Biochemist: The target is a magnesium transporter MgtE intracellular domain-containing protein from Candidatus Woesebacteria.

Target sequence: MSKLFYDHLITLDNLEREISKITETPEEKEEIWQIIDEMVHHRVLGCILDRLPKEHHHQFLSLFYECPYDEKILQFIEELVEDDIEDLIKKETKVFSQEILQEIFRKG

Starting minibinder: DEEEEESDKSKSLKKILIALYMESAKKLYEYLKKIISDDDDDDDEDLEYMLEEMEEKYYEFKEFLQQFL

Predicted starting complex, target first:
């Protein structure tokens, strides 16, 4: 996965292991993982934007665009969001991972 | 084709993932458009580039899915 400010909050080891079982080549695995990585990115940003006050959305996205791996981005969000944003991100990515695992195990 | 192999499982998953990706990308894209629309800031060009990059990826995946039709 790309190095991003929220990487330490997510755990996708089980999903990665299951994807390895159903893919035949490293290229096939990488293609699927790239899609998953992008979806995690979208899910986390959406989760943050849902909670961050509207007047701070532009600044958040500008910080992320400029330096997406900067630890200060999470600090910025935590000072402005009343909810426990780290916990929300962990839950959102866990739900996402479970959704994908269900699709992997869903056999017709 | 009625062949079901391990490769077919990964191809089926990939199609499902891309469809879900396109749905989630559209949602985030709408957030970004609203933010830019509400702000009269000169820095909106950077966010517009971000939107364009997302749209390009979305279009690439849409073309990829069409190859399976």
């Amino acid at each position: 996965m790309s190095k991003l400010f929220y990487d330490h909050l997510i755990t996708l080891d089980n999903l990665e292991r299951e994807i390895s079982k159903i893919t035949e080549t490293p290229e096939e695995k990488e293609e699927i993982w790239q899609i998953i990585d992008e979806m995690v990115h979208h899910r986390v940003l959406g989760c943050i934007l849902d909670r961050l006050p509207k007047e701070h959305h532009h600044q958040f996205l500008s910080l992320f665009y400029e330096c997406p791996y900067d630890e200060k981005i999470l600090q910025f969000i935590e000072e402005l969001v009343e909810d426990d944003i780290e916990d929300l991100i962990k839950k959102e990515t866990k739900v996402f991972s479970q959704e994908i695992l269900q699709e992997i195990f869903r056999k017709g | 084709d009625e062949e079901e192999e391990e490769s077919d499982k990964s191809k089926s998953l990939k199609k499902i993932l891309i469809a879900l990706y396109m749905e989630s990308a559209k949602k985030l894209y709408e957030y970004l458009k609203k933010i830019i629309s509400d702000d009269d800031d000169d820095d909106d060009e950077d966010l517009e580039y971000m939107l364009e990059e997302m749209e390009e990826k979305y279009y690439e995946f849409k073309e990829f899915l069409q190859q399976f039709l």

Structural biologist: All structures and outcomes here are computed, not measured, and real binding may differ.

Biochemist: The first step gives the binder methionine in place of Leu20, which touches target Met39, and arginine in place of Lys57, salt-bridged to target Glu38. Is predicted binding stronger or weaker?

Structural biologist: Stronger, so this becomes the reference we build on. Met20 grazes target Met39, Phe96, Glu99 and Ile100, while Arg57 keeps the bridge and adds packing. Binder Ser24 gains a hydrogen bond to target His42. Either substitution could be responsible.

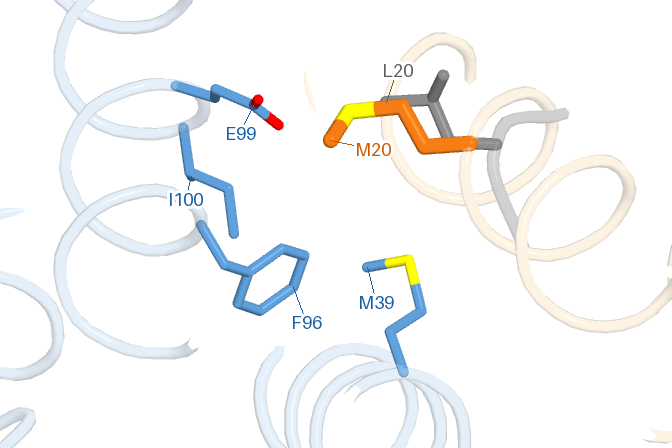
Methionine (orange) in place of Leu20 (gray), with target Met39, Phe96, Glu99 and Ile100 in blue. Only one of the repeated predictions is pictured each time, with dashes for its possible hydrogen bonds; the text follows the consensus of the predictions, so the two can differ.

Biochemist: Tryptophan replaces Tyr21, which lies against target Glu38, Met39 and His42, and asparagine replaces Asp39, which brushes target His58. Does that affect binding at all?

Structural biologist: Yes, it strengthens predicted binding, and both are kept. Trp21 retains those neighbours, reaches target Ile35 and hydrogen-bonds to Glu38, while Asn39 settles against His58. The indole may suit this mixed patch by offering a broad nonpolar face and an NH donor.

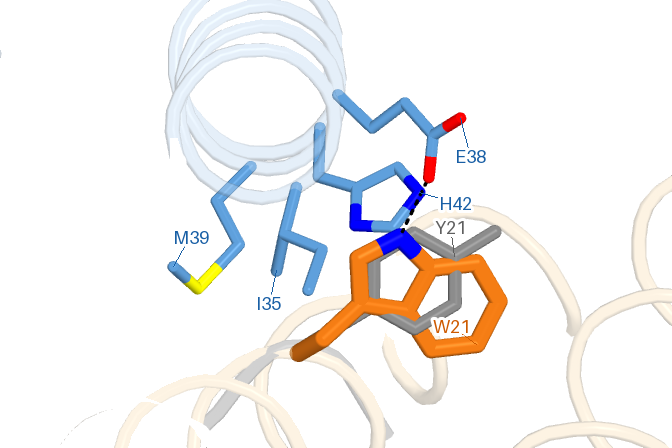
Tryptophan in place of Tyr21, with target Ile35, Glu38, Met39 and His42.

Biochemist: Tyrosine replaces Leu47, which contacts target His58 and Leu61, and valine replaces Arg57, the partner of target Glu38. Is that likely to strengthen binding?

Structural biologist: No, it is predicted to weaken it greatly, so the reference stands. No reliable binding arrangement emerges, so crowding by the larger tyrosine is only a guess.

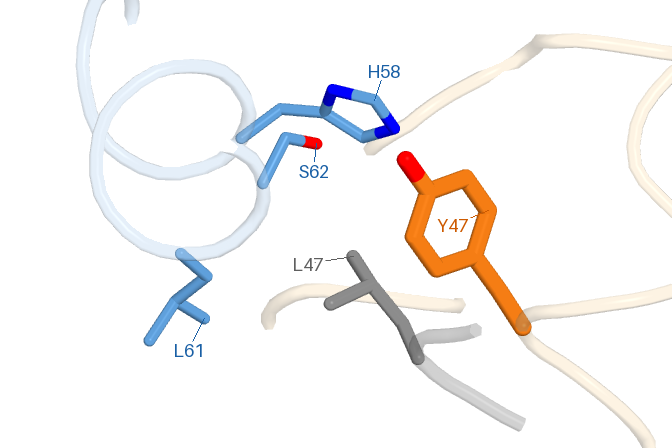
Tyrosine in place of Leu47, overlaid on the earlier design's pose, with target His58, Leu61 and Ser62.

Biochemist: Phenylalanine replaces Trp21, hydrogen-bonded to target Glu38, and glutamate replaces Ala25, which just reaches target His42. Would this bind less well than the reference?

Structural biologist: Yes, far less well in the prediction. Phe21 loses that bond and target Ile35. Glu25 presses against His42, which binder Ser24 releases, so either substitution may disturb this patch.

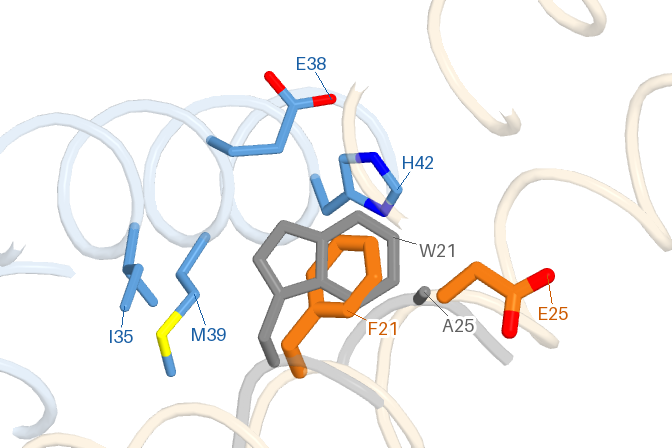
Phenylalanine and glutamate in place of Trp21 and Ala25, with target Ile35, Glu38, Met39 and His42.

Biochemist: Valine replaces Leu17, nestled against target Ile36, Met39 and Ile100, and leucine replaces Asp46, beside target Tyr65. What does that do to affinity?

Structural biologist: It leaves computed affinity about the same, and neither is kept. Val17 touches target Ile35 instead, and Leu46 still meets Tyr65. New packing by binder Leu13 and Lys14 against target Ile32 may compensate for valine's shorter reach.

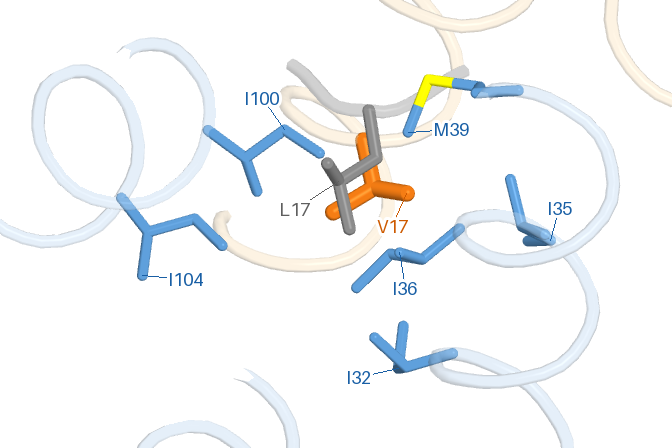
Valine in place of Leu17, with target Ile35, Ile36, Met39 and Ile100.

Biochemist: What is your best estimate for phenylalanine in place of Glu2, which has no stable target contact, with proline in place of Asp46, against target Tyr65?

Structural biologist: Binding strengthens, by this estimate, and both enter the reference. Phe2 finds no lasting partner and Pro46 stays against Tyr65, so the contacts don't explain it. Proline might steady the start of the binder's third helix.

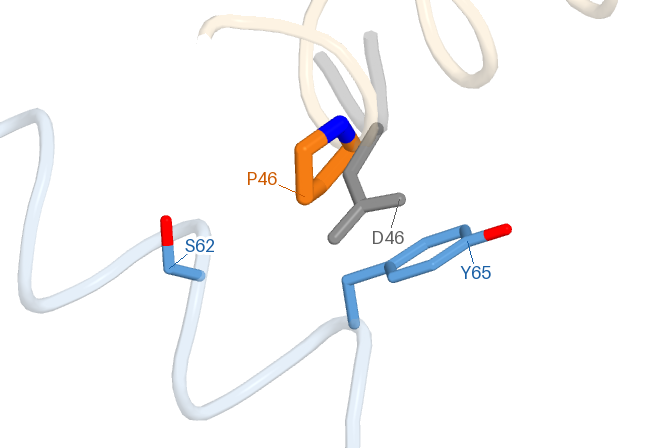
Proline in place of Asp46, with target Ser62 and Tyr65.

Biochemist: Leucine replaces Trp21, which spans target Ile35, Glu38, Met39 and His42, and isoleucine replaces Leu47, on target His58 and Leu61. Stronger or weaker?

Structural biologist: Weaker, as modelled, so both are dropped. Each keeps its neighbours, but Leu21 cannot hydrogen-bond to Glu38, and binder Met20 and Phe61 lose target Met39 and Ile35 respectively. The smaller side chain may loosen the whole patch.

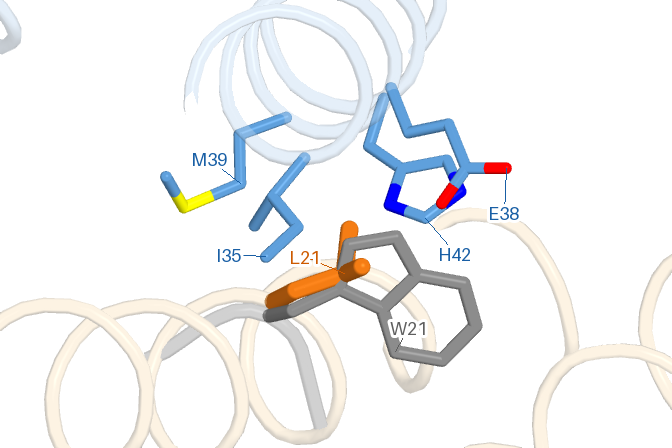
Leucine in place of Trp21, with target Ile35, Glu38, Met39 and His42.

Biochemist: Aspartate replaces Met20, which rests on target Met39, and threonine replaces Arg57, paired with target Glu38. Does binding change at all?

Structural biologist: Yes, predicted binding weakens sharply. Asp20 still meets Met39, but Thr57 has no steady partner, and binder Leu17 and Trp21 each lose some hydrophobic packing. A carboxylate is probably costly beside nonpolar side chains and target Glu99.

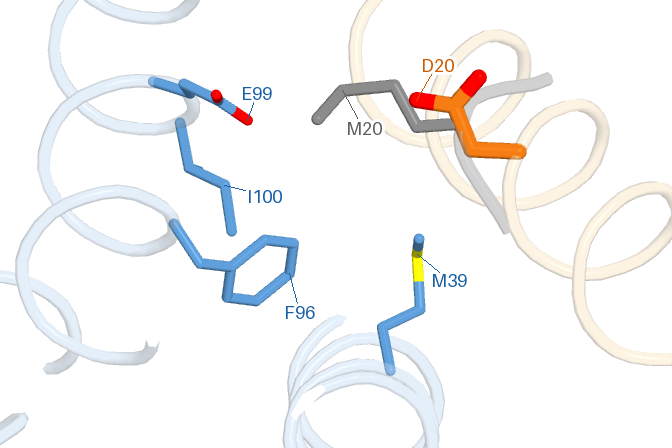
Aspartate in place of Met20, with target Met39, Phe96, Glu99 and Ile100.

Biochemist: Lysine replaces Tyr31, which touches target Leu49 and His57 and hydrogen-bonds to Asp50. Proline replaces Leu69, which lacks a steady contact. Is stronger binding likely?

Structural biologist: No, the prediction is roughly neutral, and neither is kept. Pro69 stays unengaged. Lys31 forms a salt bridge with target Asp50 while binder Lys27 loses its own, perhaps an even trade.

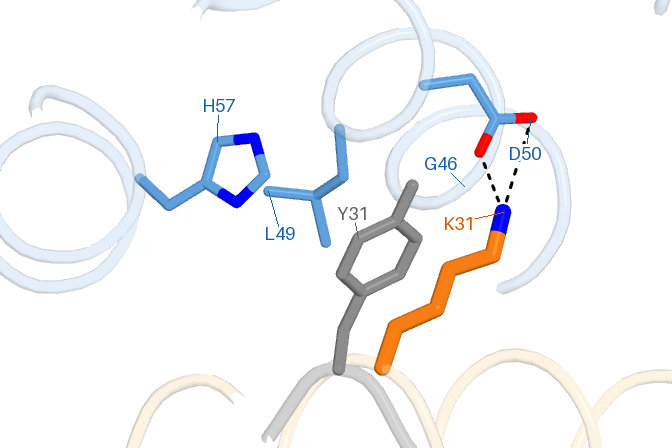
Lysine in place of Tyr31, with target Gly46, Leu49, Asp50 and His57.

Biochemist: Take leucine in place of Trp21, the donor to target Glu38, now with isoleucine in place of Tyr49, which leans on target Tyr65. Would that bind less well?

Structural biologist: Yes, it is expected to bind far less well. Leu21 again packs without the hydrogen bond, and Ile49 hardly reaches Tyr65. The drop exceeds that of the earlier Leu21 variant, hinting that the aromatic contact helps.

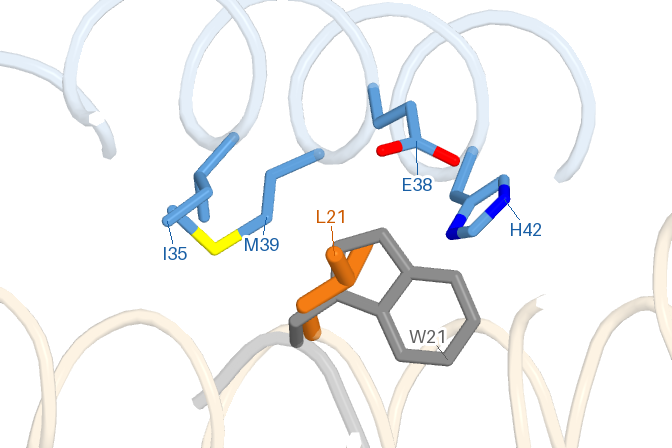
Leucine in place of Trp21, with target Ile35, Glu38, Met39 and His42.

Biochemist: Valine replaces Ile18, against target Ile35, and asparagine replaces Asp44, hydrogen-bonded to target His58. What happens to affinity?

Structural biologist: Predicted affinity rises, making this the reference. Val18 only skims Ile35, Asn44 keeps the bond, and binder Asp42 now also meets His58. Removing a charge from this very acidic stretch of binder may help it settle, though neither substitution is tried alone.

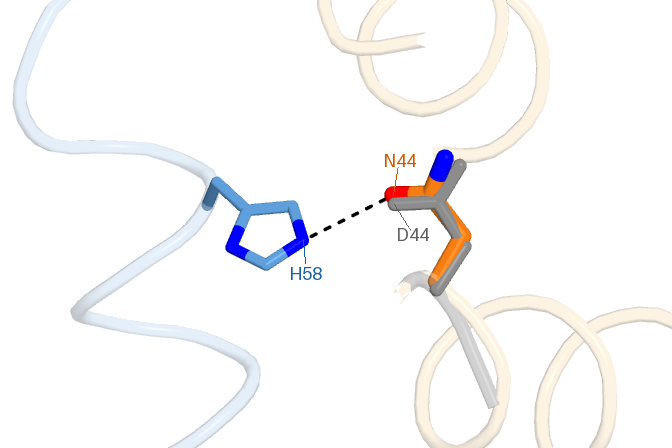
Asparagine in place of Asp44, with target His58.

Biochemist: Threonine replaces Ser24, hydrogen-bonded to target His42, and valine replaces binder Ile35, on target His57 and His58. Would you estimate that binding strengthens, weakens or holds?

Structural biologist: It holds, by this estimate, and the reference stays. Thr24 keeps the bond and adds target Phe96, while Val35 retains both histidines. These conservative substitutions seem to do the same jobs.

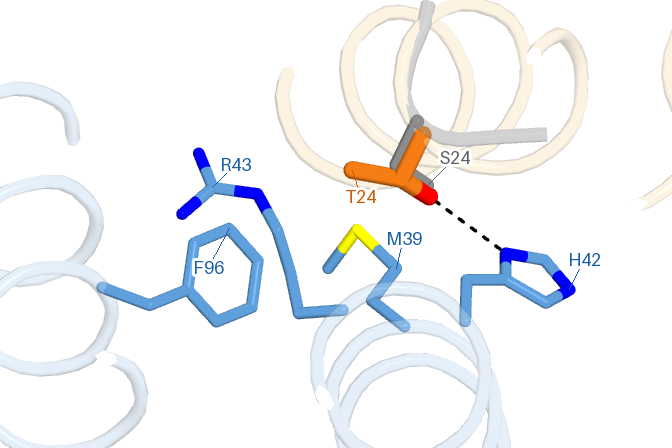
Threonine in place of Ser24, with target Met39, His42, Arg43 and Phe96.

Biochemist: Valine replaces Lys14, which bridges to target Glu31 and touches target Ile35, and isoleucine replaces Trp21, bonded to target Glu38. Stronger or weaker?

Structural biologist: Much weaker, in the prediction. Val14 touches only target Ile32, and Ile21 occupies tryptophan's patch without a hydrogen bond. Taking polar partners from both glutamates plausibly contributes.

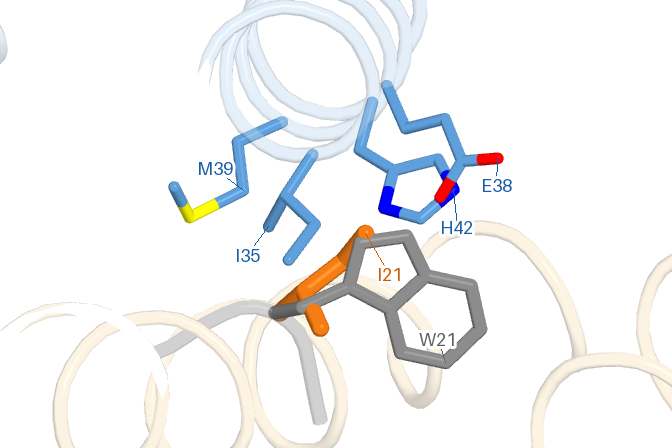
Isoleucine in place of Trp21, with target Ile35, Glu38, Met39 and His42.

Biochemist: Does threonine in place of Ser24, at target His42, do anything alongside glutamate in place of Asp42, at target His58?

Structural biologist: Not really; it is computed as neutral, and neither is kept. Glu42 stays on His58. Thr24 holds its hydrogen bond and adds target Met39, Arg43 and Phe96, but binder Leu17 loses target Ile100, possibly offsetting that.

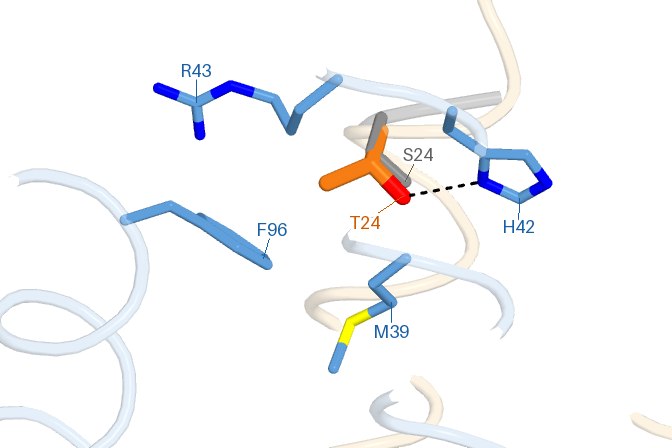
Threonine in place of Ser24, with target Met39, His42, Arg43 and Phe96.

Biochemist: Lysine replaces Leu17, among target Ile36, Met39 and Ile100, and proline replaces Ser24, bonded to target His42. Is that likely to strengthen binding?

Structural biologist: No, a large loss is predicted. Lys17 leaves those partners for target Ile35, and Pro24 merely brushes target Arg43. Charge probably suits the hydrophobic patch poorly, while proline removes a hydroxyl and may distort the helix.

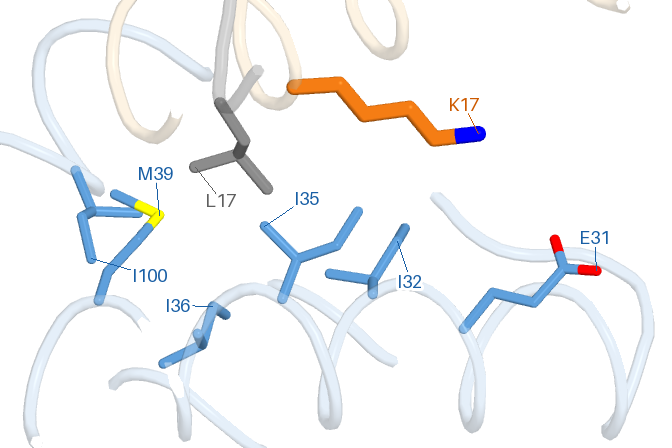
Lysine in place of Leu17, with target Ile35, Ile36, Met39 and Ile100.

Biochemist: Threonine replaces Ser10, hydrogen-bonded to target Glu28, and glutamate replaces Arg57, salt-bridged to target Glu38. Would this bind less well?

Structural biologist: No, about as well by prediction, and the reference is unchanged. Thr10 keeps the bond and packs against target Glu28 and Ile32, while Glu57 puts like charges together at Glu38. Either the added packing compensates or that bridge matters little.

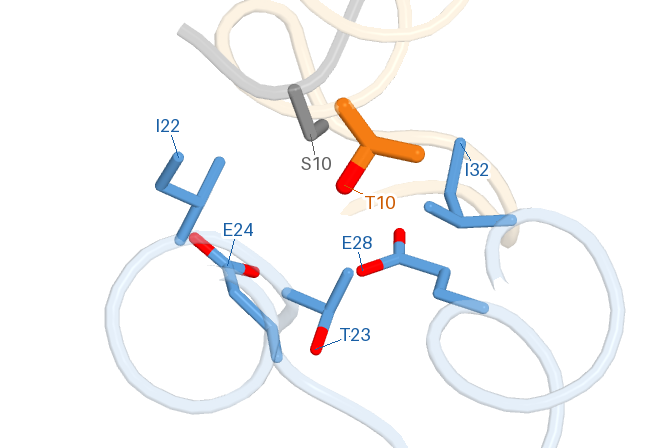
Threonine in place of Ser10, with target Ile22, Glu28 and Ile32.

Biochemist: Lysine replaces Tyr31, at target Leu49, Asp50 and His57, and valine replaces binder Ile35, at target His57 and His58. What does that do to affinity?

Structural biologist: Modelled affinity hardly moves, so neither is adopted. Lys31 again takes over binder Lys27's bridge to Asp50, and Val35 keeps both histidines and adds target Leu61. This region appears tolerant.

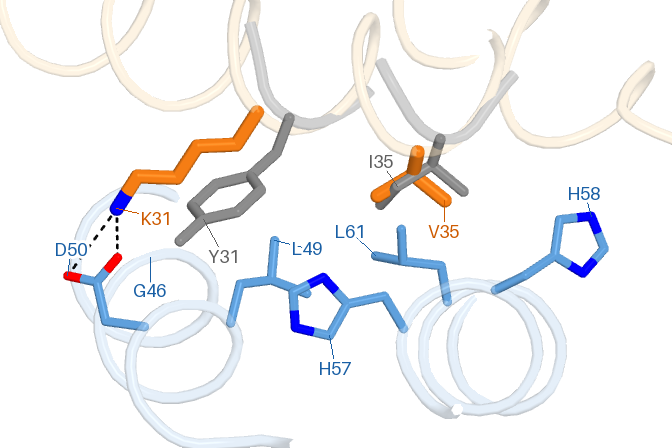
Lysine and valine in place of binder Tyr31 and Ile35, with target Leu49, Asp50, His57, His58 and Leu61.

Biochemist: Lysine replaces Trp21, which covers target Ile35, Met39 and His42 and bonds to Glu38. Tyrosine replaces Leu47, on target His58 and Leu61. Your best estimate?

Structural biologist: Binding weakens greatly, by this estimate. Lys21 bridges to Glu38, and Tyr47 hydrogen-bonds to target His58 and Ser62, but both Lys21 and binder Ser24 are out of contact with His42. New polar links apparently cannot make up for the disturbed packing.

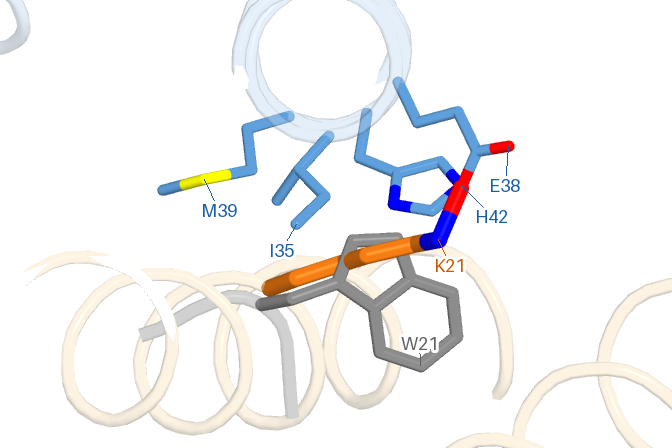
Lysine in place of Trp21, with target Ile35, Glu38, Met39 and His42.

Biochemist: Which design is best overall?

Structural biologist: The one carrying Phe2, Val18, Met20, Trp21, Asn39, Asn44, Pro46 and Arg57, predicted to bind far better than the start: DFEEEESDKSKSLKKILVAMWMESAKKLYEYLKKIISDNDDDDNEPLEYMLEEMEERYYEFKEFLQQFL

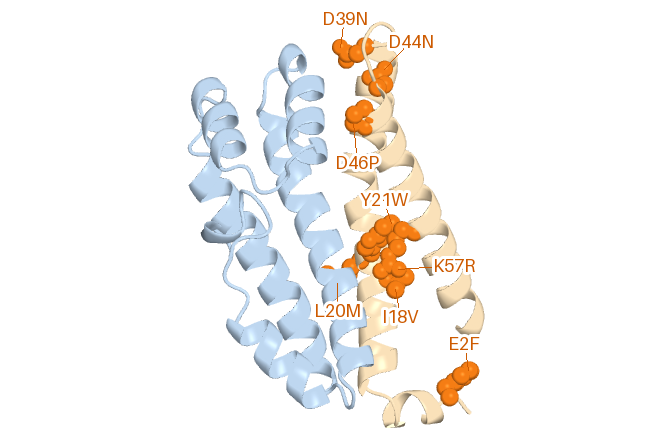
The final complex, with the target pale blue, the binder pale orange and the substituted side chains as orange spheres.

Biochemist: What does this target want from a binder?

Structural biologist: The predictions favor a helix with nonpolar residues at binder positions 17 and 20 against target Met39, tryptophan at 21 to pack while bonding to target Glu38, and serine or threonine at 24 for target His42. Around that, they favor Lys14 near target Glu31, Asn39, Asn44 and Leu47 at target His58, and Pro46 and Tyr49 at target Tyr65. Binder positions 31 and 35 look more forgiving.

They disfavor replacing Trp21, charge at 17 or 20, proline at 24 and tyrosine at 47. Because the substitutions come in pairs, each individual preference remains an inference.